The target is a MarR family winged helix-turn-helix transcriptional regulator from Nocardia.

Target sequence: MNETDRRALEIVLLEEEKSTTPGMLAERLGLTSAGVTIMLNRLEKQGYIVRSLHPTDRRRVIVMATEVADHRVRETVVPMIVETYKTLLSWYDSAELETIADFLTRVGELQRAHWQRLRDRAPYSKPEIPKMS

Starting minibinder sequence: SKEKRDKDVVYLAMILANVALYKAAKNKSDKDRIKIIIKELGKVYKEEVGEGDYAEIIESLVKEVLNE

Computed backbone of the complex, before any changes:
């Protein structure tokens, strides 16, 4: 599967139940109408997509990803996720992970407090930043 | 459990890192690819941890990215 084909499948899978049309794919991929047609014919032959009539405009075609396409993408992504997860667990013990969790939580709290002061339209003021023990 | 808590923390860190990569990506193609990764991370998190301490935050982050 070439790069353009893979990008097309990603777009269709991300749109889920939204109506993906050949025109939308042409625009987002920078392809001509003829180029999109060739691509869609190839993807359909490979079992990655199906085409059907648009639900509210029967003159238009919609493109949907098959279960084969979903499985293909998942087979690529999930092993990377698992490997990353296992690697991180091999680097840090539970105590270190708790410190990391505390850090991430405190970062989020400080940023939210800052944004809240700006949204309340108060005059500019220095954010309150808690000290670390 | 300790094992479940450790998984919870690691998945939170992975989600936050990928959200940062998504926001930093220069082009639509890279953004879409990172969206796919975040979508699958959300699914794997539900399968491996389920009702963790960060489940609400993770679900919110995944939904926010996928709706952009």
């Amino acid at each position: 599967m070439n790069e353009t084909d893979r990008r097309a499948l990603e777009i269709v899978l991300l749109e889920e139940e939204k109506s993906t049309t050949p025109g939308m794919l042409a625009e987002r991929l920078g392809l001509t109408s003829a180029g999109v047609t060739i691509m869609l014919n190839r993807l359909e032959k490979q079992g990655y997509i199906v085409r059907s009539l648009h639900p509210t405009d029967r003159r238009r075609v919609i493109v949907m990803a098959t279960e084969v396409a979903d499985h293909r993408v998942r087979e690529t992504v999930v092993p990377m996720i698992v490997e990353t997860y296992k690697t991180l667990l091999s680097w840090y013990d539970s105590a270190e992970l708790e410190t990391i969790a505390d850090f991430l939580t405190r970062v989020g709290e400080l940023q939210r407090a800052h944004w809240q002061r700006l949204r309340d339209r108060a005059p500019y003021s220095k954010p309150e930043i808690p000290k670390m023990s | 459990s300790k094992e479940k808590r450790d998984k919870d923390v690691v998945y939170l860190a992975m989600i936050l890192a990928n959200v940062a990569l998504y926001k930093a990506a220069k082009n639509k193609s890279d953004k879409d690819r990172i969206k796919i990764i975040i979508k699958e991370l959300g699914k794997v998190y539900k399968e491996e941890v389920g009702e963790g301490d960060y489940a609400e935050i993770i679900e919110s982050l995944v939904k926010e990215v996928l709706n952009e």

All structures and binding outcomes described here are computer predictions, not measurements.

The first candidate carries L12->Y in the binder's first helix and is predicted to bind more tightly than the starting design. The leucine has no steady partner, whereas tyrosine packs against target L104, and binder Y54 gains a hydrogen bond to target T105. The longer side chain probably bridges a gap. This candidate becomes the template, the design to which further mutations are added.

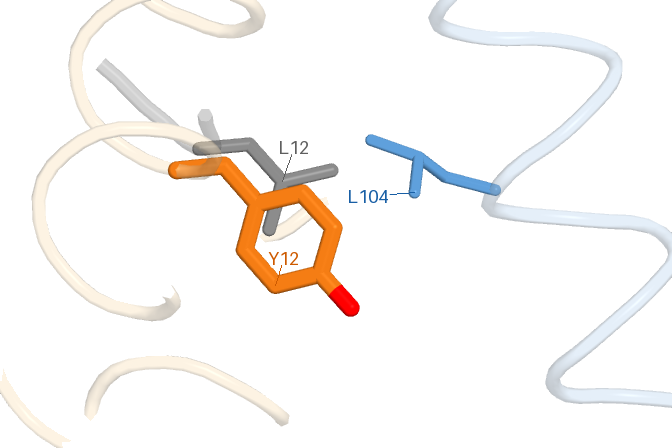
L12->Y beside target L104, with the old side chain in gray, the new one in orange and target residues in blue. Each close-up shows one of several predicted models, with close polar atoms joined by dashes; the text goes by what most predictions agree on, which may be fewer bonds.

Adding A13->I, R33->Q and K43->R is predicted to boost binding. Isoleucine reaches a nonpolar patch, target L97, I100 and A101, that alanine leaves unused. In the second helix, Q33 gives up salt bridges to target E3 and E10 but escapes the like charge of target R6. R43 pairs with target D70, though it lies against the positive target R74. The new packing is a plausible source of the gain, but the three effects are not separated. All three mutations enter the template.

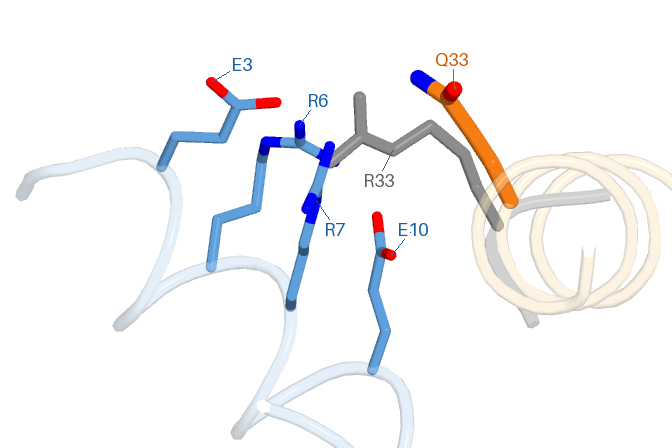
R33->Q with target E3, R6, R7 and E10.

With K7->W, D32->Q and K39->I, the binder is predicted to bind far more weakly. In the template, K7 rests on target Y85, D32 pairs with target R28, and K39 hydrogen-bonds to the backbone of target L13. The replacements remove three charges, but the complex cannot be modelled reliably enough to show which change matters. The template is kept.

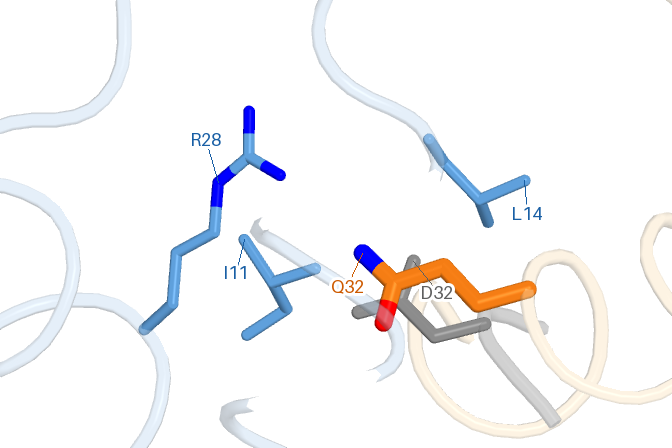
D32->Q with target I11, L14 and R28.

The pair V10->F and E40->D is expected to hurt greatly and is set aside. Binder V10 lies against target Y85 and L88, and phenylalanine extends to I81 and T84 as well. Meanwhile, binder Y11 shifts from target Y85 to I81, and binder I13 loses target L97, suggesting that the ring disturbs its neighbors' fit. D40 also loses the salt bridge to target R74, so either mutation could be responsible.

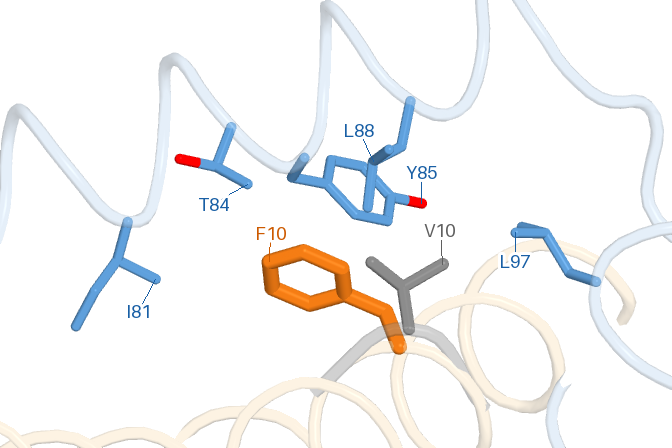
V10->F with target I81, T84, Y85, L88 and L97.

K28->E, in the second helix, leaves predicted binding essentially unchanged. It removes a positive charge from beside target R28, which should be favorable, but the glutamate only grazes that arginine and forms no salt bridge. The template retains lysine.

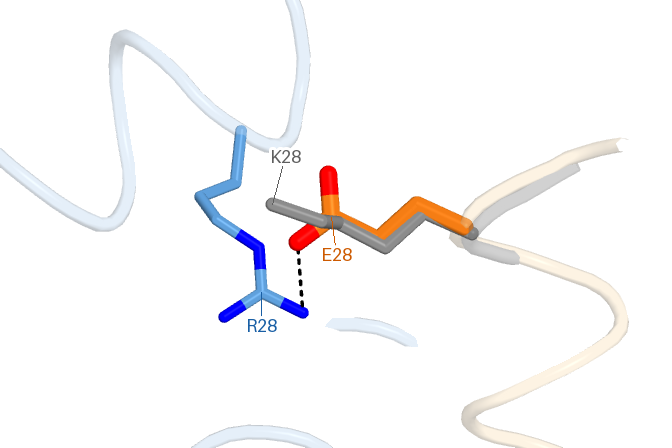
Binder K28->E beside target R28.

On its own, E40->D is predicted to diminish binding. Aspartate keeps the charge but is one methylene shorter, and although it still touches target V77, it neither packs against nor pairs with target R74. Reach appears to matter here, and E40 stays.

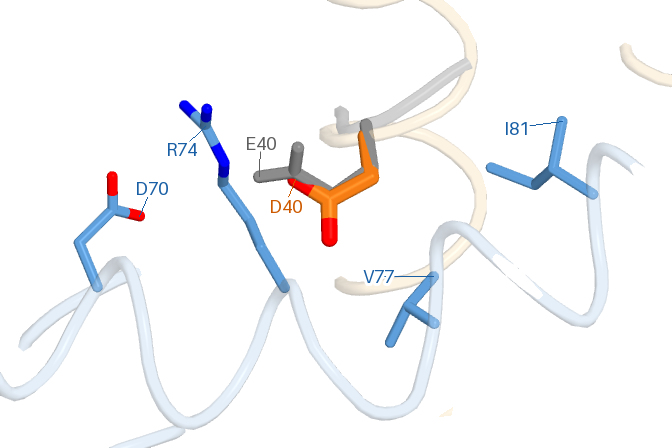
E40->D with target D70, R74, V77 and I81.

Y12->W is expected to make little difference. In the template, Y12 now packs against target A101 and hydrogen-bonds to target T105. Tryptophan preserves the hydrogen bond through its own polar group while losing the A101 contact. Either large aromatic seems acceptable, and tyrosine remains.

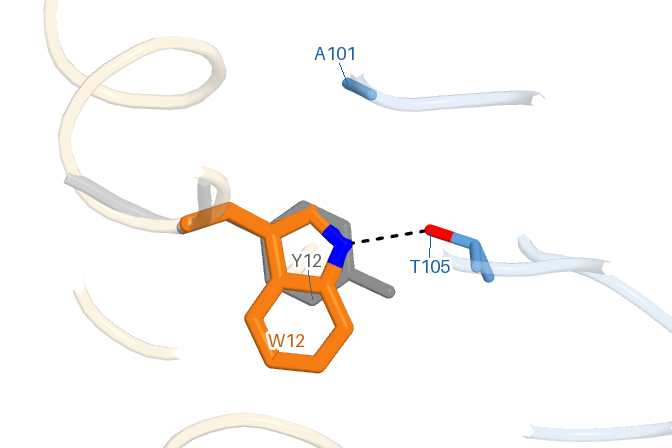
Y12->W with target A101 and T105.

A candidate combining M14->K, I36->T and E40->D is predicted to bind much more weakly and is dropped. Binder M14 normally lies on target I81 and T84, and binder I36 on target E10, L14 and V73. No dependable structure emerges, but placing a charge and a hydroxyl on largely nonpolar surfaces plausibly compounds the cost already seen for D40.

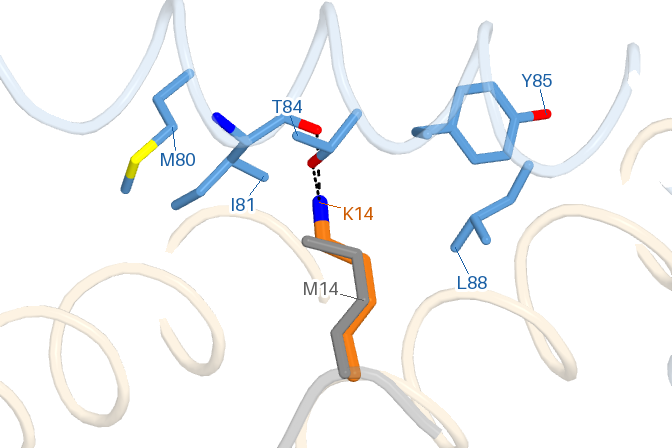
M14->K with target M80, I81, T84, Y85 and L88.

Together, D6->E and K28->E are predicted to boost binding. In the first helix, the longer E6 hydrogen-bonds to target Y85 instead of S94, while still packing against L89. This time E28 forms a salt bridge with target R28. Binder I36 and I37 also settle onto target V77, although binder R43 loses its pairing with target D70. Since K28->E alone was neutral, the gain probably comes from E6 or from the combination. Both mutations join the template.

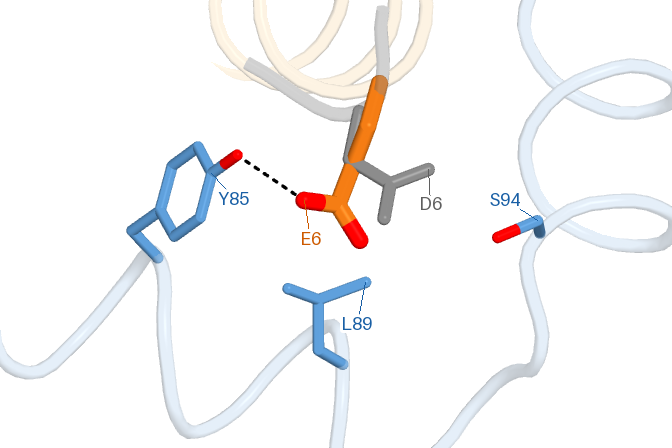
D6->E with target Y85, L89 and S94.

The combination E6->D, I13->A and Q33->K is expected to hurt severely. D6 returns to target S94 and abandons the hydrogen bond to Y85, while alanine vacates the patch at target L97, I100 and A101. K33 gains a salt bridge to target E3, which apparently cannot offset these losses. The template stands.

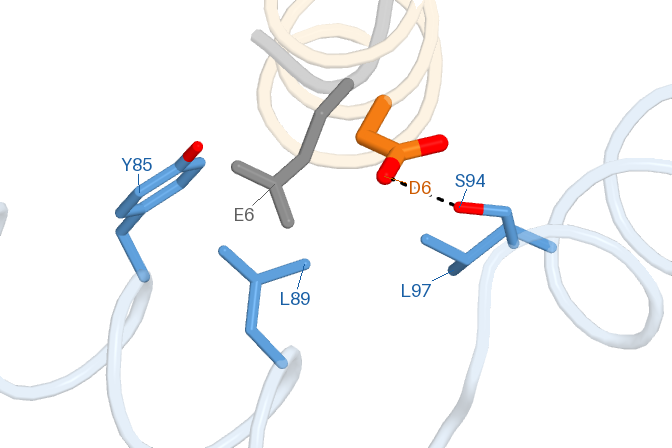
E6->D with target Y85, L89, S94 and L97.

With I13->L, the binder is predicted to bind about as tightly as the template. Leucine covers the same target L97, I100 and A101, so nonpolar bulk seems to matter more than the position of the branch. Isoleucine is retained.

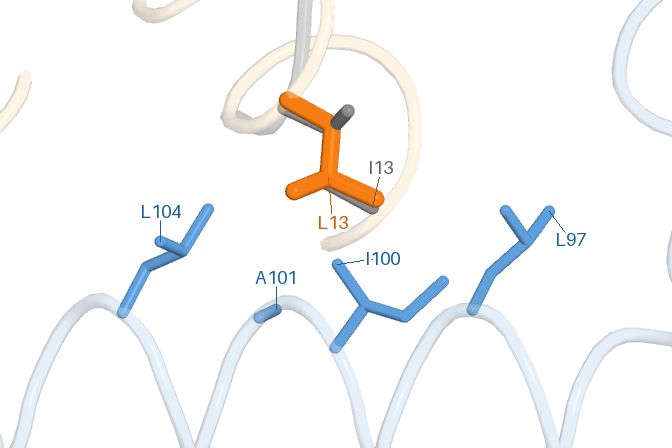
I13->L with target L97, I100, A101 and L104.

D32->Q with E40->Q is predicted to diminish binding. Both turn acids into neutral amides, removing the salt bridges to target R28 and R74. Q32 finds hydrogen bonds to target E10 and the backbone of target R7, but Q40 retains only V77 from its packing against target V77, V78 and I81. The result suggests that at least one acid is valuable, and both stay.

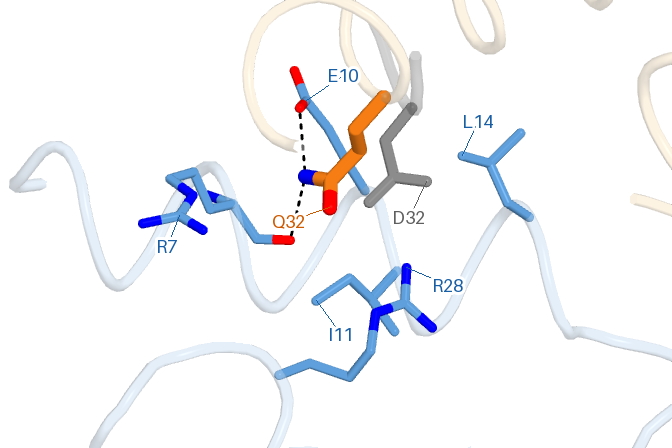
D32->Q with target R7, E10, I11, L14 and R28.

Introducing M14->A, L41->Y and E68->K is expected neither to help nor to hurt appreciably. Alanine surrenders methionine's packing against target I81, T84, Y85 and L88, only brushing T84. Y41 touches target I81 as leucine does, and the binder's terminal residue has little contact either way. Binder Y11 moves onto target I81 and may compensate, but the contacts do not clearly explain this tolerance. The template is unchanged.

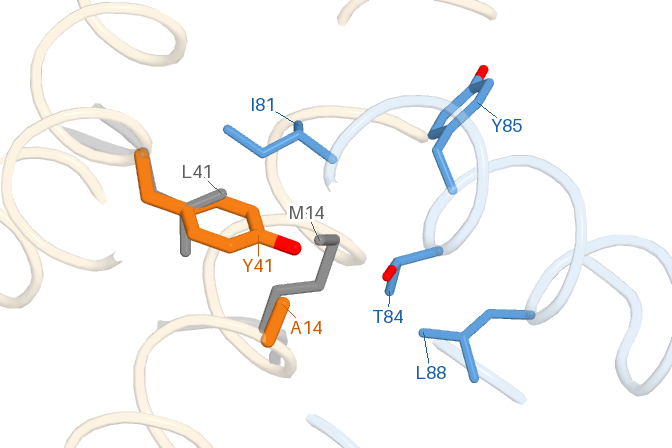
M14->A and L41->Y with target I81, T84, Y85 and L88.

The mutation V10->D is predicted to weaken binding sharply. Valine packs against target Y85, whereas aspartate lies against target L89, a nonpolar partner that cannot repay a carboxylate for shedding water. Binder E6 and K7 also lose their hold on target Y85. A charge here probably unsettles the whole cluster, and V10 is kept.

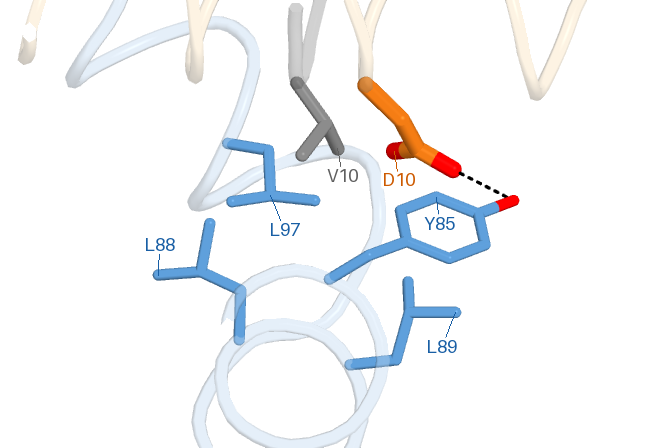
V10->D with target Y85, L88, L89 and L97.

Restoring three starting residues with E6->D, Y12->L and Q33->R gives a candidate predicted to bind more weakly. R33 recovers its salt bridges to target E3 and E10. However, D6 trades the hydrogen bond to target Y85 for one to S94, and L12 scarcely reaches target A101 and T105. Again, a positive residue at binder position 33 does not appear to make up for losses in the first helix. The reversions are discarded.

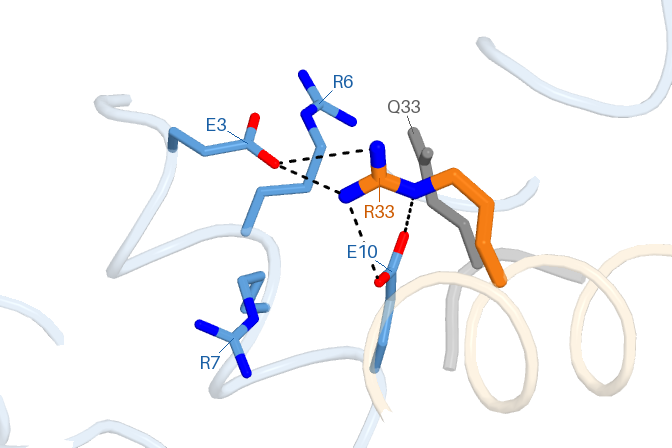
Q33->R with target E3, R6, R7 and E10.

K39->Y, in the second helix, is expected to hurt. The template's lysine forms a salt bridge with E16 in a target loop, and tyrosine exchanges this for packing against target L14. Although binder R43 and E47 gain salt bridges, binder D32, I37 and E40 lose packing. The site seems better suited to a flexible positive side chain, so lysine stays.

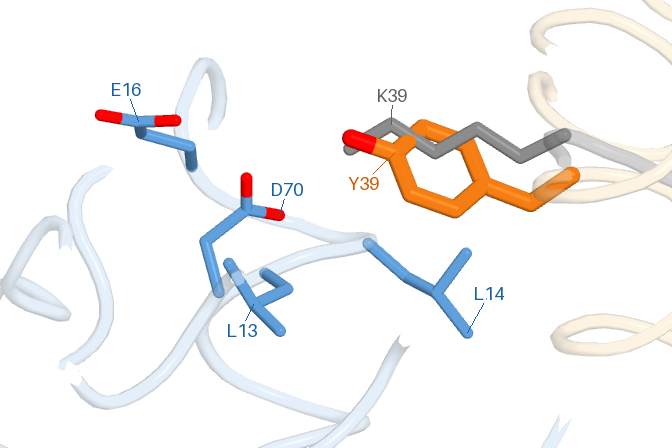
K39->Y with target L13, L14, E16 and D70.

A candidate with Y12->V and D32->Y is predicted to bind more weakly and is not adopted. Valine is too short to do much more than graze target A101, and it cannot hydrogen-bond to T105. Y32 packs against target I11, L14 and E15 and hydrogen-bonds to E15 and R28, but the salt bridges from binder positions 32 and 39 disappear. The loss fits the earlier preference for an aromatic at position 12, though Y32 may contribute.

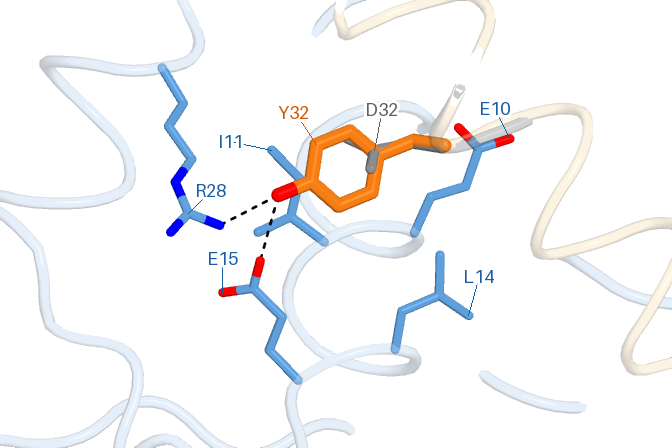
D32->Y with target E10, I11, L14, E15 and R28.

S29->W and L41->I together are predicted to diminish binding greatly. Tryptophan still touches target R7 but loses serine's hydrogen bond to it, while I41 keeps the contact with target I81. Distant interactions also break, including binder E6 with target Y85 and binder K39 with target E16. The bulky ring may displace the binder, although an effect of I41 cannot be excluded. Neither mutation is kept.

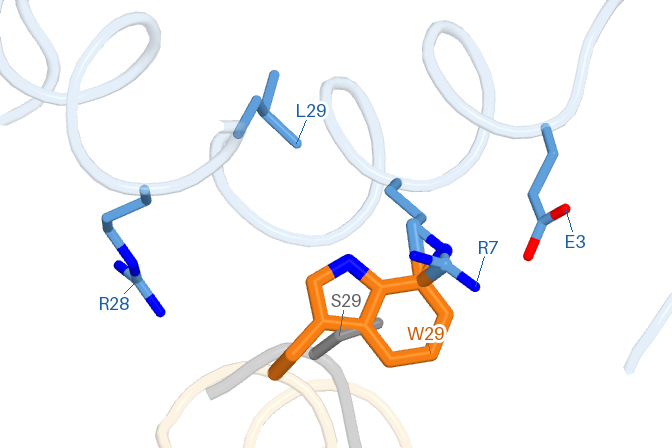
S29->W with target E3, R7, R28 and L29.

Combining E6->F, S29->W and Y54->A is expected to hurt badly. Phenylalanine packs against target L89, S94 and L97 but cannot hydrogen-bond to Y85. W29 lies on target E3 and R7, again without the hydrogen bond, and alanine removes the packing of the binder's loop against target A101. Each mutation gives up an interaction, so the cause is uncertain. The template is retained.

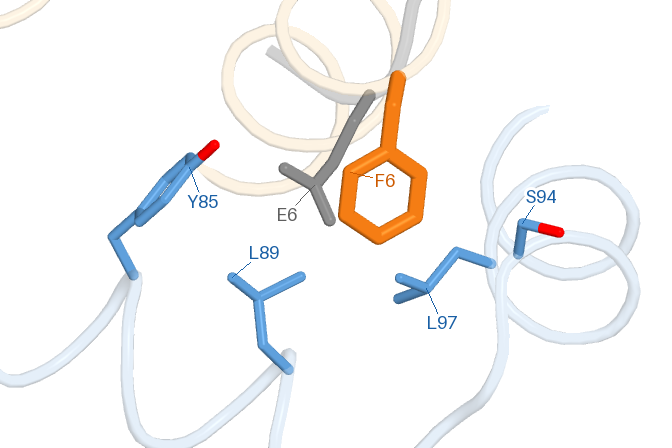
E6->F with target Y85, L89, S94 and L97.

The best design is therefore the template carrying D6->E, L12->Y, A13->I, K28->E, R33->Q and K43->R. It has a confidently modelled interface and is predicted to bind far more tightly than the starting design.

Final sequence: SKEKREKDVVYYIMILANVALYKAAKNESDKDQIKIIIKELGRVYKEEVGEGDYAEIIESLVKEVLNE

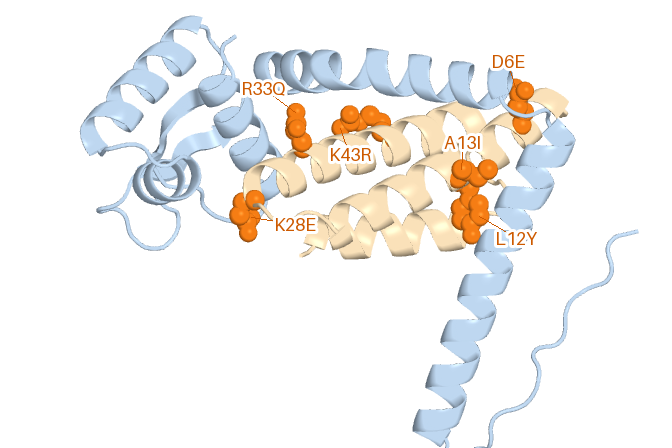
The final complex, with the target in pale blue, the binder in pale orange and side chains that differ from the start as orange spheres.

Against this target, the predictions favor a first helix that covers the surface from target Y85 to T105. They favor valine at binder position 10, isoleucine or leucine at 13, and tyrosine or tryptophan at 12, long enough to hydrogen-bond to target T105. Glutamate at 6, which reaches target Y85, is favored at least alongside E28. Binder M14 packs broadly but appears replaceable in some contexts.

In the second helix, the predictions favor nonpolar binder I36 and I37 on target V77, flanked by complementary charges: binder E40 for target R74, binder K39 for target E16 and, less certainly, binder E28 and D32 for target R28. Binder position 33 does not seem to need a charge. The clearest changes to avoid are aspartate at 10 or 40 and tyrosine at 39. Phenylalanine at 10 and tryptophan at 29 are also suspect, although they appear only in combination with other mutations.